User: The target is a bacterial DUF4160 domain-containing protein.

Target sequence: MDIGPQDRYIKCDIRPLGGRLAVWRTKCRGARIWINEVDHPPPHCHVLLRGQHLKVELWTLRVLKPRGMTLDPIMRACLKEHQEEMLRAWDRVRLLPGA

Starting minibinder: SDPLSEIFDRLEEILSEEEYRLLMAFLGENPEYEVLYDLVEEGKISVDEVVEIFKKIAKKVKAAAS

Predicted complex (target, then binder):
Amino acid sequence: MDIGPQDRYIKCDIRPLGGRLAVWRTKCRGARIWINEVDHPPPHCHVLLRGQHLKVELWTLRVLKPRGMTLDPIMRACLKEHQEEMLRAWDRVRLLPGA
Amino acid sequence: SDPLSEIFDRLEEILSEEEYRLLMAFLGENPEYEVLYDLVEEGKISVDEVVEIFKKIAKKVKAAAS
Repeated sequence: MDIGPQDRYIKCDIRPLGGRLAVWRTKCRGARIWINEVDHPPPHCHVLLRGQHLKVELWTLRVLKPRGMTLDPIMRACLKEHQEEMLRAWDRVRLLPGA
Repeated sequence: SDPLSEIFDRLEEILSEEEYRLLMAFLGENPEYEVLYDLVEEGKISVDEVVEIFKKIAKKVKAAAS
């Protein structure tokens, strides 16, 4: 039995700021990085850094959005260090239809 | 759902690829807008309000680039 509807505003194991409904999150080099509990394929994380939001594909670490953007090498190294964790977390994501 | 993801999903639907890219570049150059993410997560403003702010910025930046 999942936590009731009123409890979905507060994640049970992690409090409180950002990624409230994330199956996984971390901070690295000033970025907030997270994987949503419900999301679209392909496997990806969200990266929020200095106001910018990126979607990064987990297997290749290529930027899905914005299209054409190349991931900064320092941020790529950050994501690489967490890649295995993120892929395991993605196994817990409930999938929406592909966009 | 996660309010930050909802903001960006909505913007991807209503902005062209160029507008979205320009918006992200603008936000990277103007870090004062980061406070909006905190405010929406705290429930002090709505996702709709942030989307409207960013949509207006994106349209303005695109128009200036034309």

Model: All structures and outcomes here are computed predictions of the binding interface, not measurements.

User: In the first trial, is p.Glu41Thr likely to make the binder stickier toward the target?

Model: No, likely far less sticky. Glu41, on binder helix 3, forms a salt bridge with target Arg32 and a hydrogen bond to the backbone of target Gly18. The variant has no reliable pose. Threonine, short and uncharged, probably cannot replace those links.

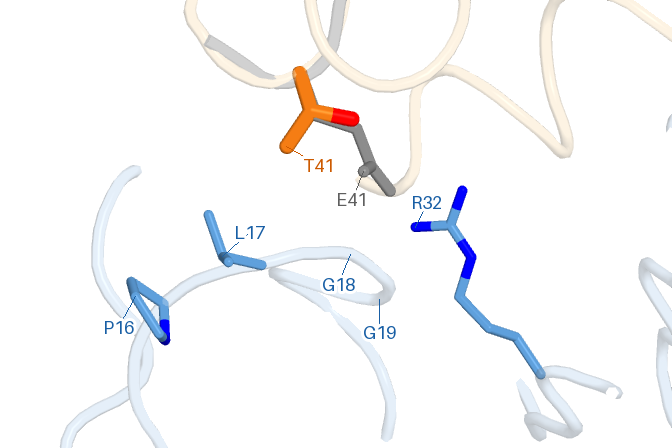
p.Glu41Thr overlaid on the parent's pose near target Gly18 and Arg32, with the old side chain gray, the new one orange and target residues blue. Here and below, any dashes link polar atoms that lie close in one sampled model; the text goes by what most predictions agree on, which may be fewer bonds.

User: Is p.Phe8Leu predicted to improve on the parent?

Model: No, a step backward. Phe8, on binder helix 1, rests against target His53, and with leucine the binder cannot be placed with confidence. A flat aromatic ring may suit the histidine better than a branched side chain does.

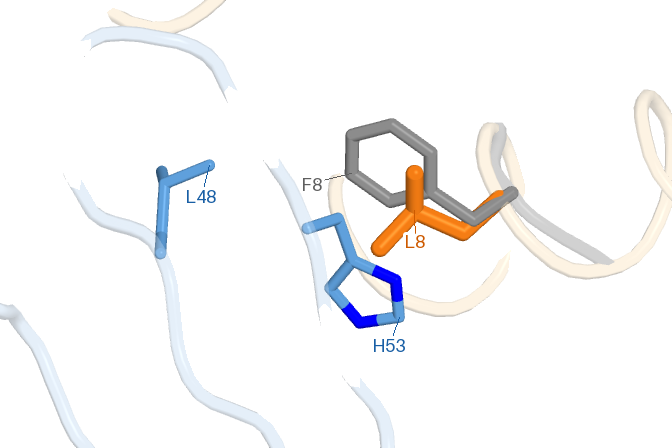
p.Phe8Leu overlaid on the parent's pose, beside target Leu48 and His53.

User: Is p.Ala25Thr expected to be deleterious to binding?

Model: No, it is predicted to be advantageous, and this variant becomes the parent. Both alanine and threonine at this helix 2 position only graze target Gln52, so the contacts leave the gain unexplained.

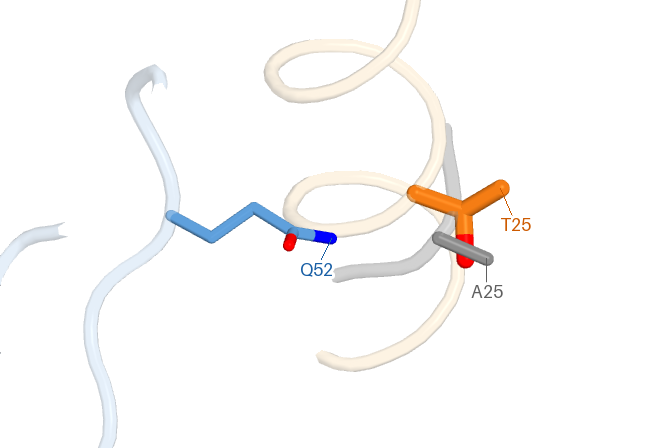
p.Ala25Thr beside target Gln52.

User: Classify the predicted effect of p.Asp2Asn on affinity: enhancing, neutral or detrimental?

Model: Detrimental. Asp2, in a binder loop, lies against target Arg20, shares a backbone hydrogen bond with it, and also hydrogen-bonds to target Trp34. Asn2 merely brushes Trp34 and its neighbors. Elsewhere, binder Asp38 gains a salt bridge with target Arg32, while binder Glu34 stops pressing on target Gly51. The negative charge may help hold this loop near Arg20.

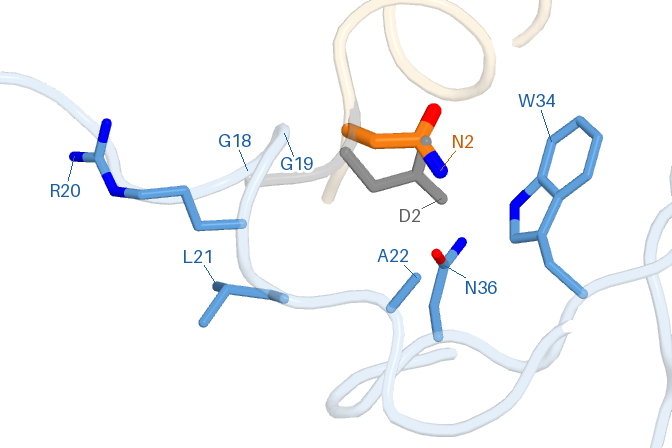
p.Asp2Asn near target Arg20, Trp34 and Asn36.

User: True or false: with p.Arg21Tyr, the binder is predicted to bind less well than the parent.

Model: False; it is predicted to bind far better, and the mutation is carried forward. Arg21, on binder helix 2, touches target Pro66, whereas tyrosine covers Pro66, Gly68 and Met69. Its ring plausibly suits this largely nonpolar loop, and it removes a positive charge near target Arg67. Binder Pro31 also gains contact with target Arg50, although binder Glu34 loses its packing against target Gly51.

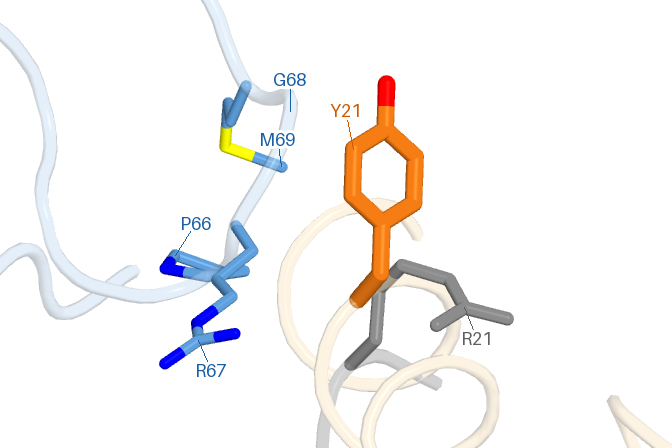
p.Arg21Tyr against the target loop from Pro66 to Met69.

User: Is p.Leu4Ala likely to make the binder stickier?

Model: No, likely much less sticky. Leu4, on binder helix 1, leans on target Trp34. Alanine still touches that ring but presumably buries much less of it. New contacts from binder Asp2 to Trp34 and from binder Asp38 to target Arg32 do not compensate.

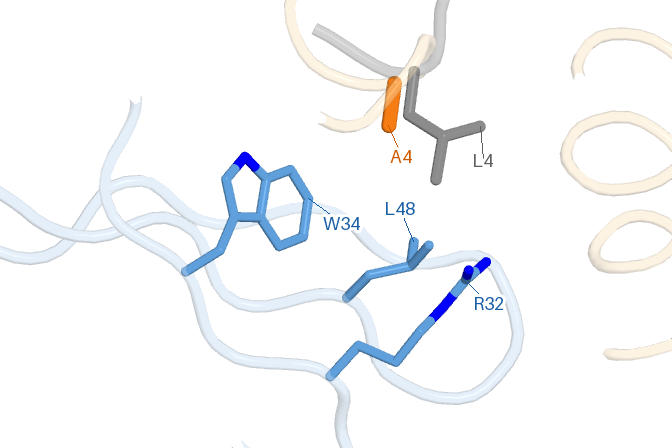
p.Leu4Ala among target Arg32, Trp34 and Leu48.

User: Is p.Met24Lys a predicted improvement on the parent?

Model: No, a large step backward. Met24, on binder helix 2, nestles against target Gln52, His53 and Pro66, with a backbone hydrogen bond to Gln52. No convincing complex emerges with lysine. It is similarly long, but probably brings a charge into a spot that prefers a nonpolar group.

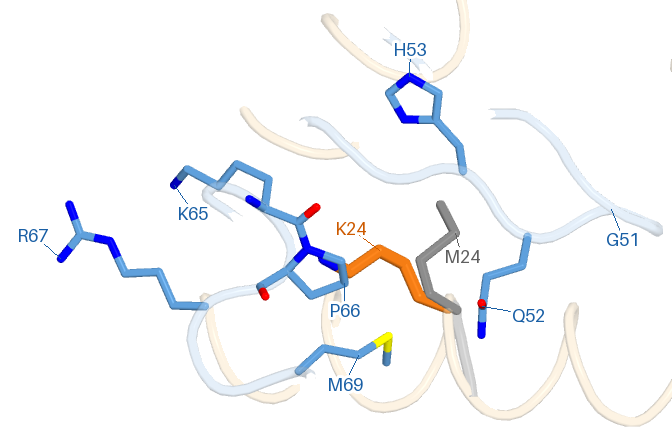
p.Met24Lys overlaid on the parent's pose, near target Gln52, His53 and Pro66.

User: Is p.Tyr37Lys expected to harm binding?

Model: Yes, it is predicted to be highly deleterious. Tyr37, on binder helix 3, lies over target Leu48 and Gly51 and hydrogen-bonds to the Gly51 backbone. The lysine variant's placement is uncertain. It lacks the ring's broad surface, and its charge may be unwelcome near target Arg50.

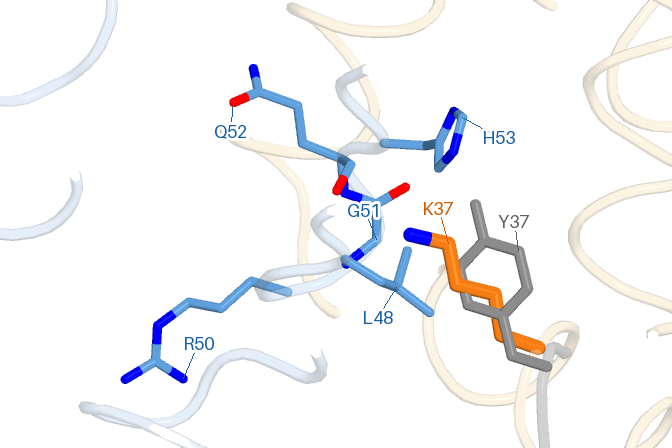
p.Tyr37Lys overlaid on the parent's pose, near target Leu48, Arg50 and Gly51.

User: Is the modelled effect of p.Glu12Tyr on affinity enhancing, neutral or detrimental?

Model: Strongly detrimental. Glu12, on binder helix 1, makes a salt bridge with target Lys55. Neutral tyrosine cannot form that pair, which may be why the variant has no dependable pose.

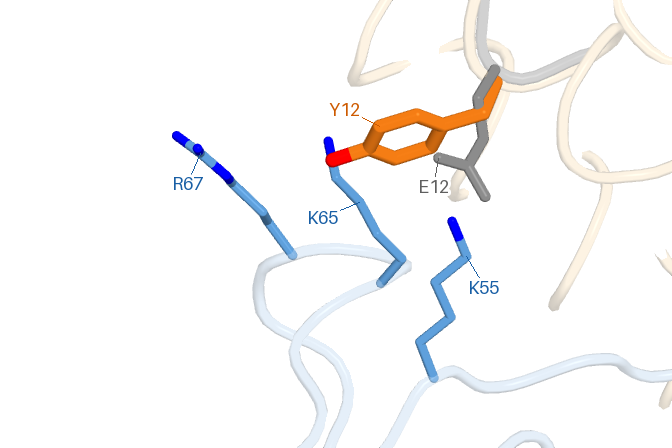
p.Glu12Tyr overlaid on the parent's pose, near target Lys55, Lys65 and Arg67.

User: True or false: p.Phe8Trp weakens predicted binding relative to the parent.

Model: True, and by a wide margin. In this parent, binder Phe8 contacts both Leu48 and His53 of the target. Tryptophan yields no trustworthy complex, so being aromatic is not enough; its double ring may be too bulky here.

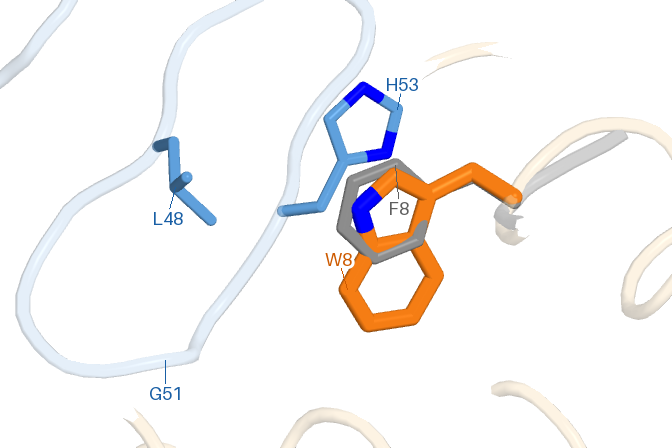
p.Phe8Trp overlaid on the parent's pose, beside target Leu48 and His53.

User: Is p.Tyr20Ile likely to make the binder stickier?

Model: No, likely far less sticky. Tyr20, on binder helix 2, sits against target Pro66 and, in this parent, hydrogen-bonds to target His53. Isoleucine keeps the proline contact but loses the bond, suggesting that tyrosine's reach and hydroxyl matter. The loss comes despite binder Phe8 newly touching target Lys55 and Lys65, and binder Asp38 pairing with target Arg32.

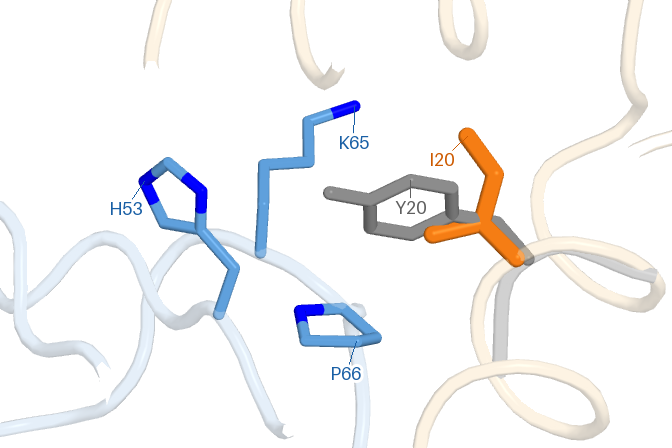
p.Tyr20Ile near target His53, Lys65 and Pro66.

User: Does p.Phe8Ile come out ahead of the parent in the predictions?

Model: No, it falls far behind. Isoleucine keeps the contact with target His53 but loses target Leu48, and a new salt bridge from binder Asp38 to target Arg32 does not rescue it. With leucine and tryptophan also faring worse, the site seems to need phenylalanine's particular size and flat shape.

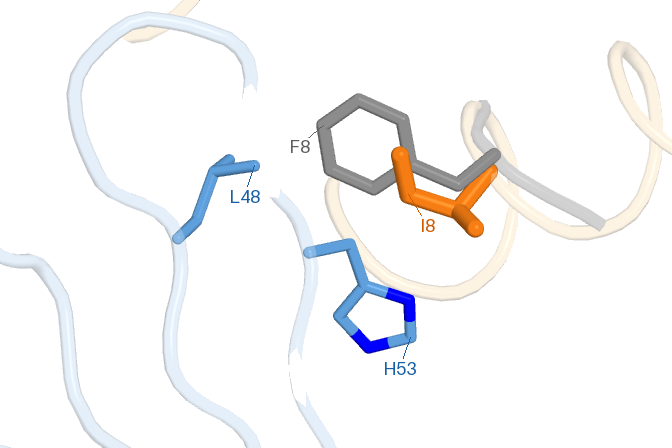
p.Phe8Ile beside target Leu48 and His53, with the parent overlaid on the variant's pose.

User: Is p.Met24Ile expected to be deleterious to binding?

Model: No, it is advantageous in the prediction, and the variant becomes the parent. Like methionine, binder Ile24 touches target Gln52 and Pro66 and makes the backbone hydrogen bond to Gln52, but it trades target His53 for Met69. Elsewhere, binder Glu34 packs against target Gly51 and bonds to its backbone, binder Asp2 gains contact with target Trp34, and binder Pro31 leaves target Arg50. Unlike lysine, isoleucine keeps the site nonpolar, and its compact shape may let the surroundings settle better.

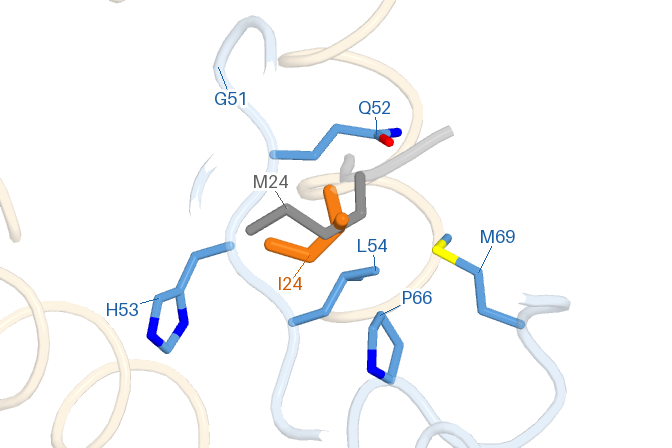
p.Met24Ile among target Gln52, His53, Pro66 and Met69.

User: How would you classify the predicted effect of p.Glu17His on affinity?

Model: Severely detrimental. Glu17, on binder helix 2, forms a salt bridge with target Arg67. Histidine offers no negative charge, a likely reason the variant cannot be positioned reliably.

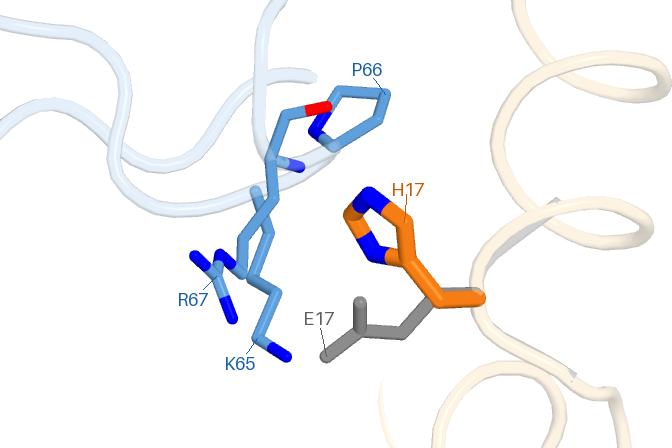
p.Glu17His overlaid on the parent's pose, near target Lys65, Pro66 and Arg67.

User: True or false: with p.Glu12Trp, the binder is expected to bind less well than the parent.

Model: True, much less well in the prediction. Binder Glu12 pairs with target Lys55 and here also rests on target Lys65. Tryptophan, like tyrosine, leaves the pose unresolved, suggesting that these lysines favor an acid over a bulky ring.

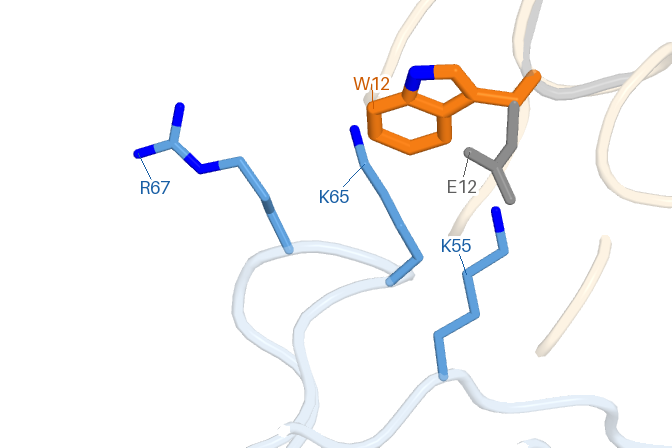
p.Glu12Trp overlaid on the parent's pose, near target Lys55 and Lys65.

User: Is p.Leu4Glu likely to make the binder stickier?

Model: No, likely far less sticky. Binder Leu4 lies against target Trp34, and glutamate gives no credible pose. Together with the alanine result, this suggests that the tryptophan needs a partner that is both sizeable and nonpolar.

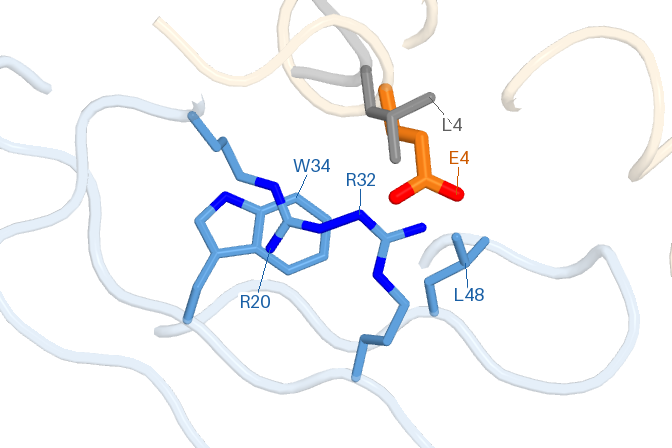
p.Leu4Glu overlaid on the parent's pose, near target Arg32, Trp34 and Leu48.

User: Which design is best overall, and what does this target want from a binder?

Model: The best is p.Arg21Tyr + p.Met24Ile + p.Ala25Thr, predicted to bind far better than the starting design, with a confidently modelled interface.

Final sequence: SDPLSEIFDRLEEILSEEEYYLLITFLGENPEYEVLYDLVEEGKISVDEVVEIFKKIAKKVKAAAS

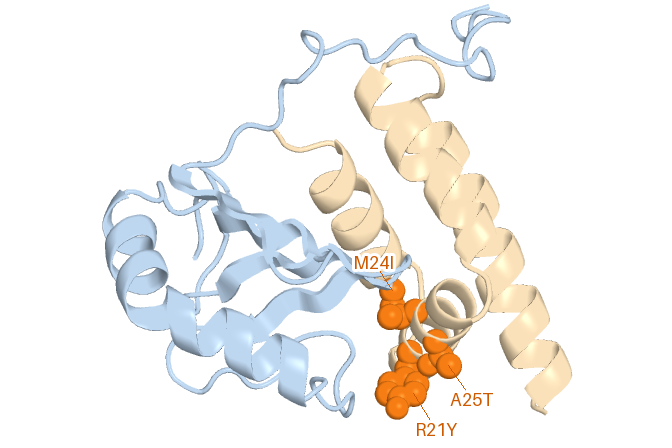
The whole final complex, with the target pale blue, the binder pale orange and the side chains of p.Arg21Tyr + p.Met24Ile + p.Ala25Thr as orange spheres.

The predictions favor closely fitting nonpolar and aromatic side chains. Binder Leu4 covers target Trp34, Phe8 meets target His53, and Tyr37 lies over target Leu48 and Gly51. Binder Tyr20, Tyr21 and Ile24 gather around target Pro66, the latter two reaching Met69. Threonine is preferred to alanine at binder position 25, for no evident reason.

They also favor acids facing the target's basic residues: binder Glu12 with Lys55, Glu17 with Arg67, and Glu41 with Arg32. Binder Asp2 is better kept too. Binder Ser5, Asp9 and Glu34 add polar contacts with target Trp34 and Asn36, Lys55, and Gly51 respectively, but are untested.

The changes to avoid, on these predictions, are neutralizing the tested acids, putting charges at binder positions 4, 24 or 37, shrinking Leu4 or Tyr20, and reshaping Phe8.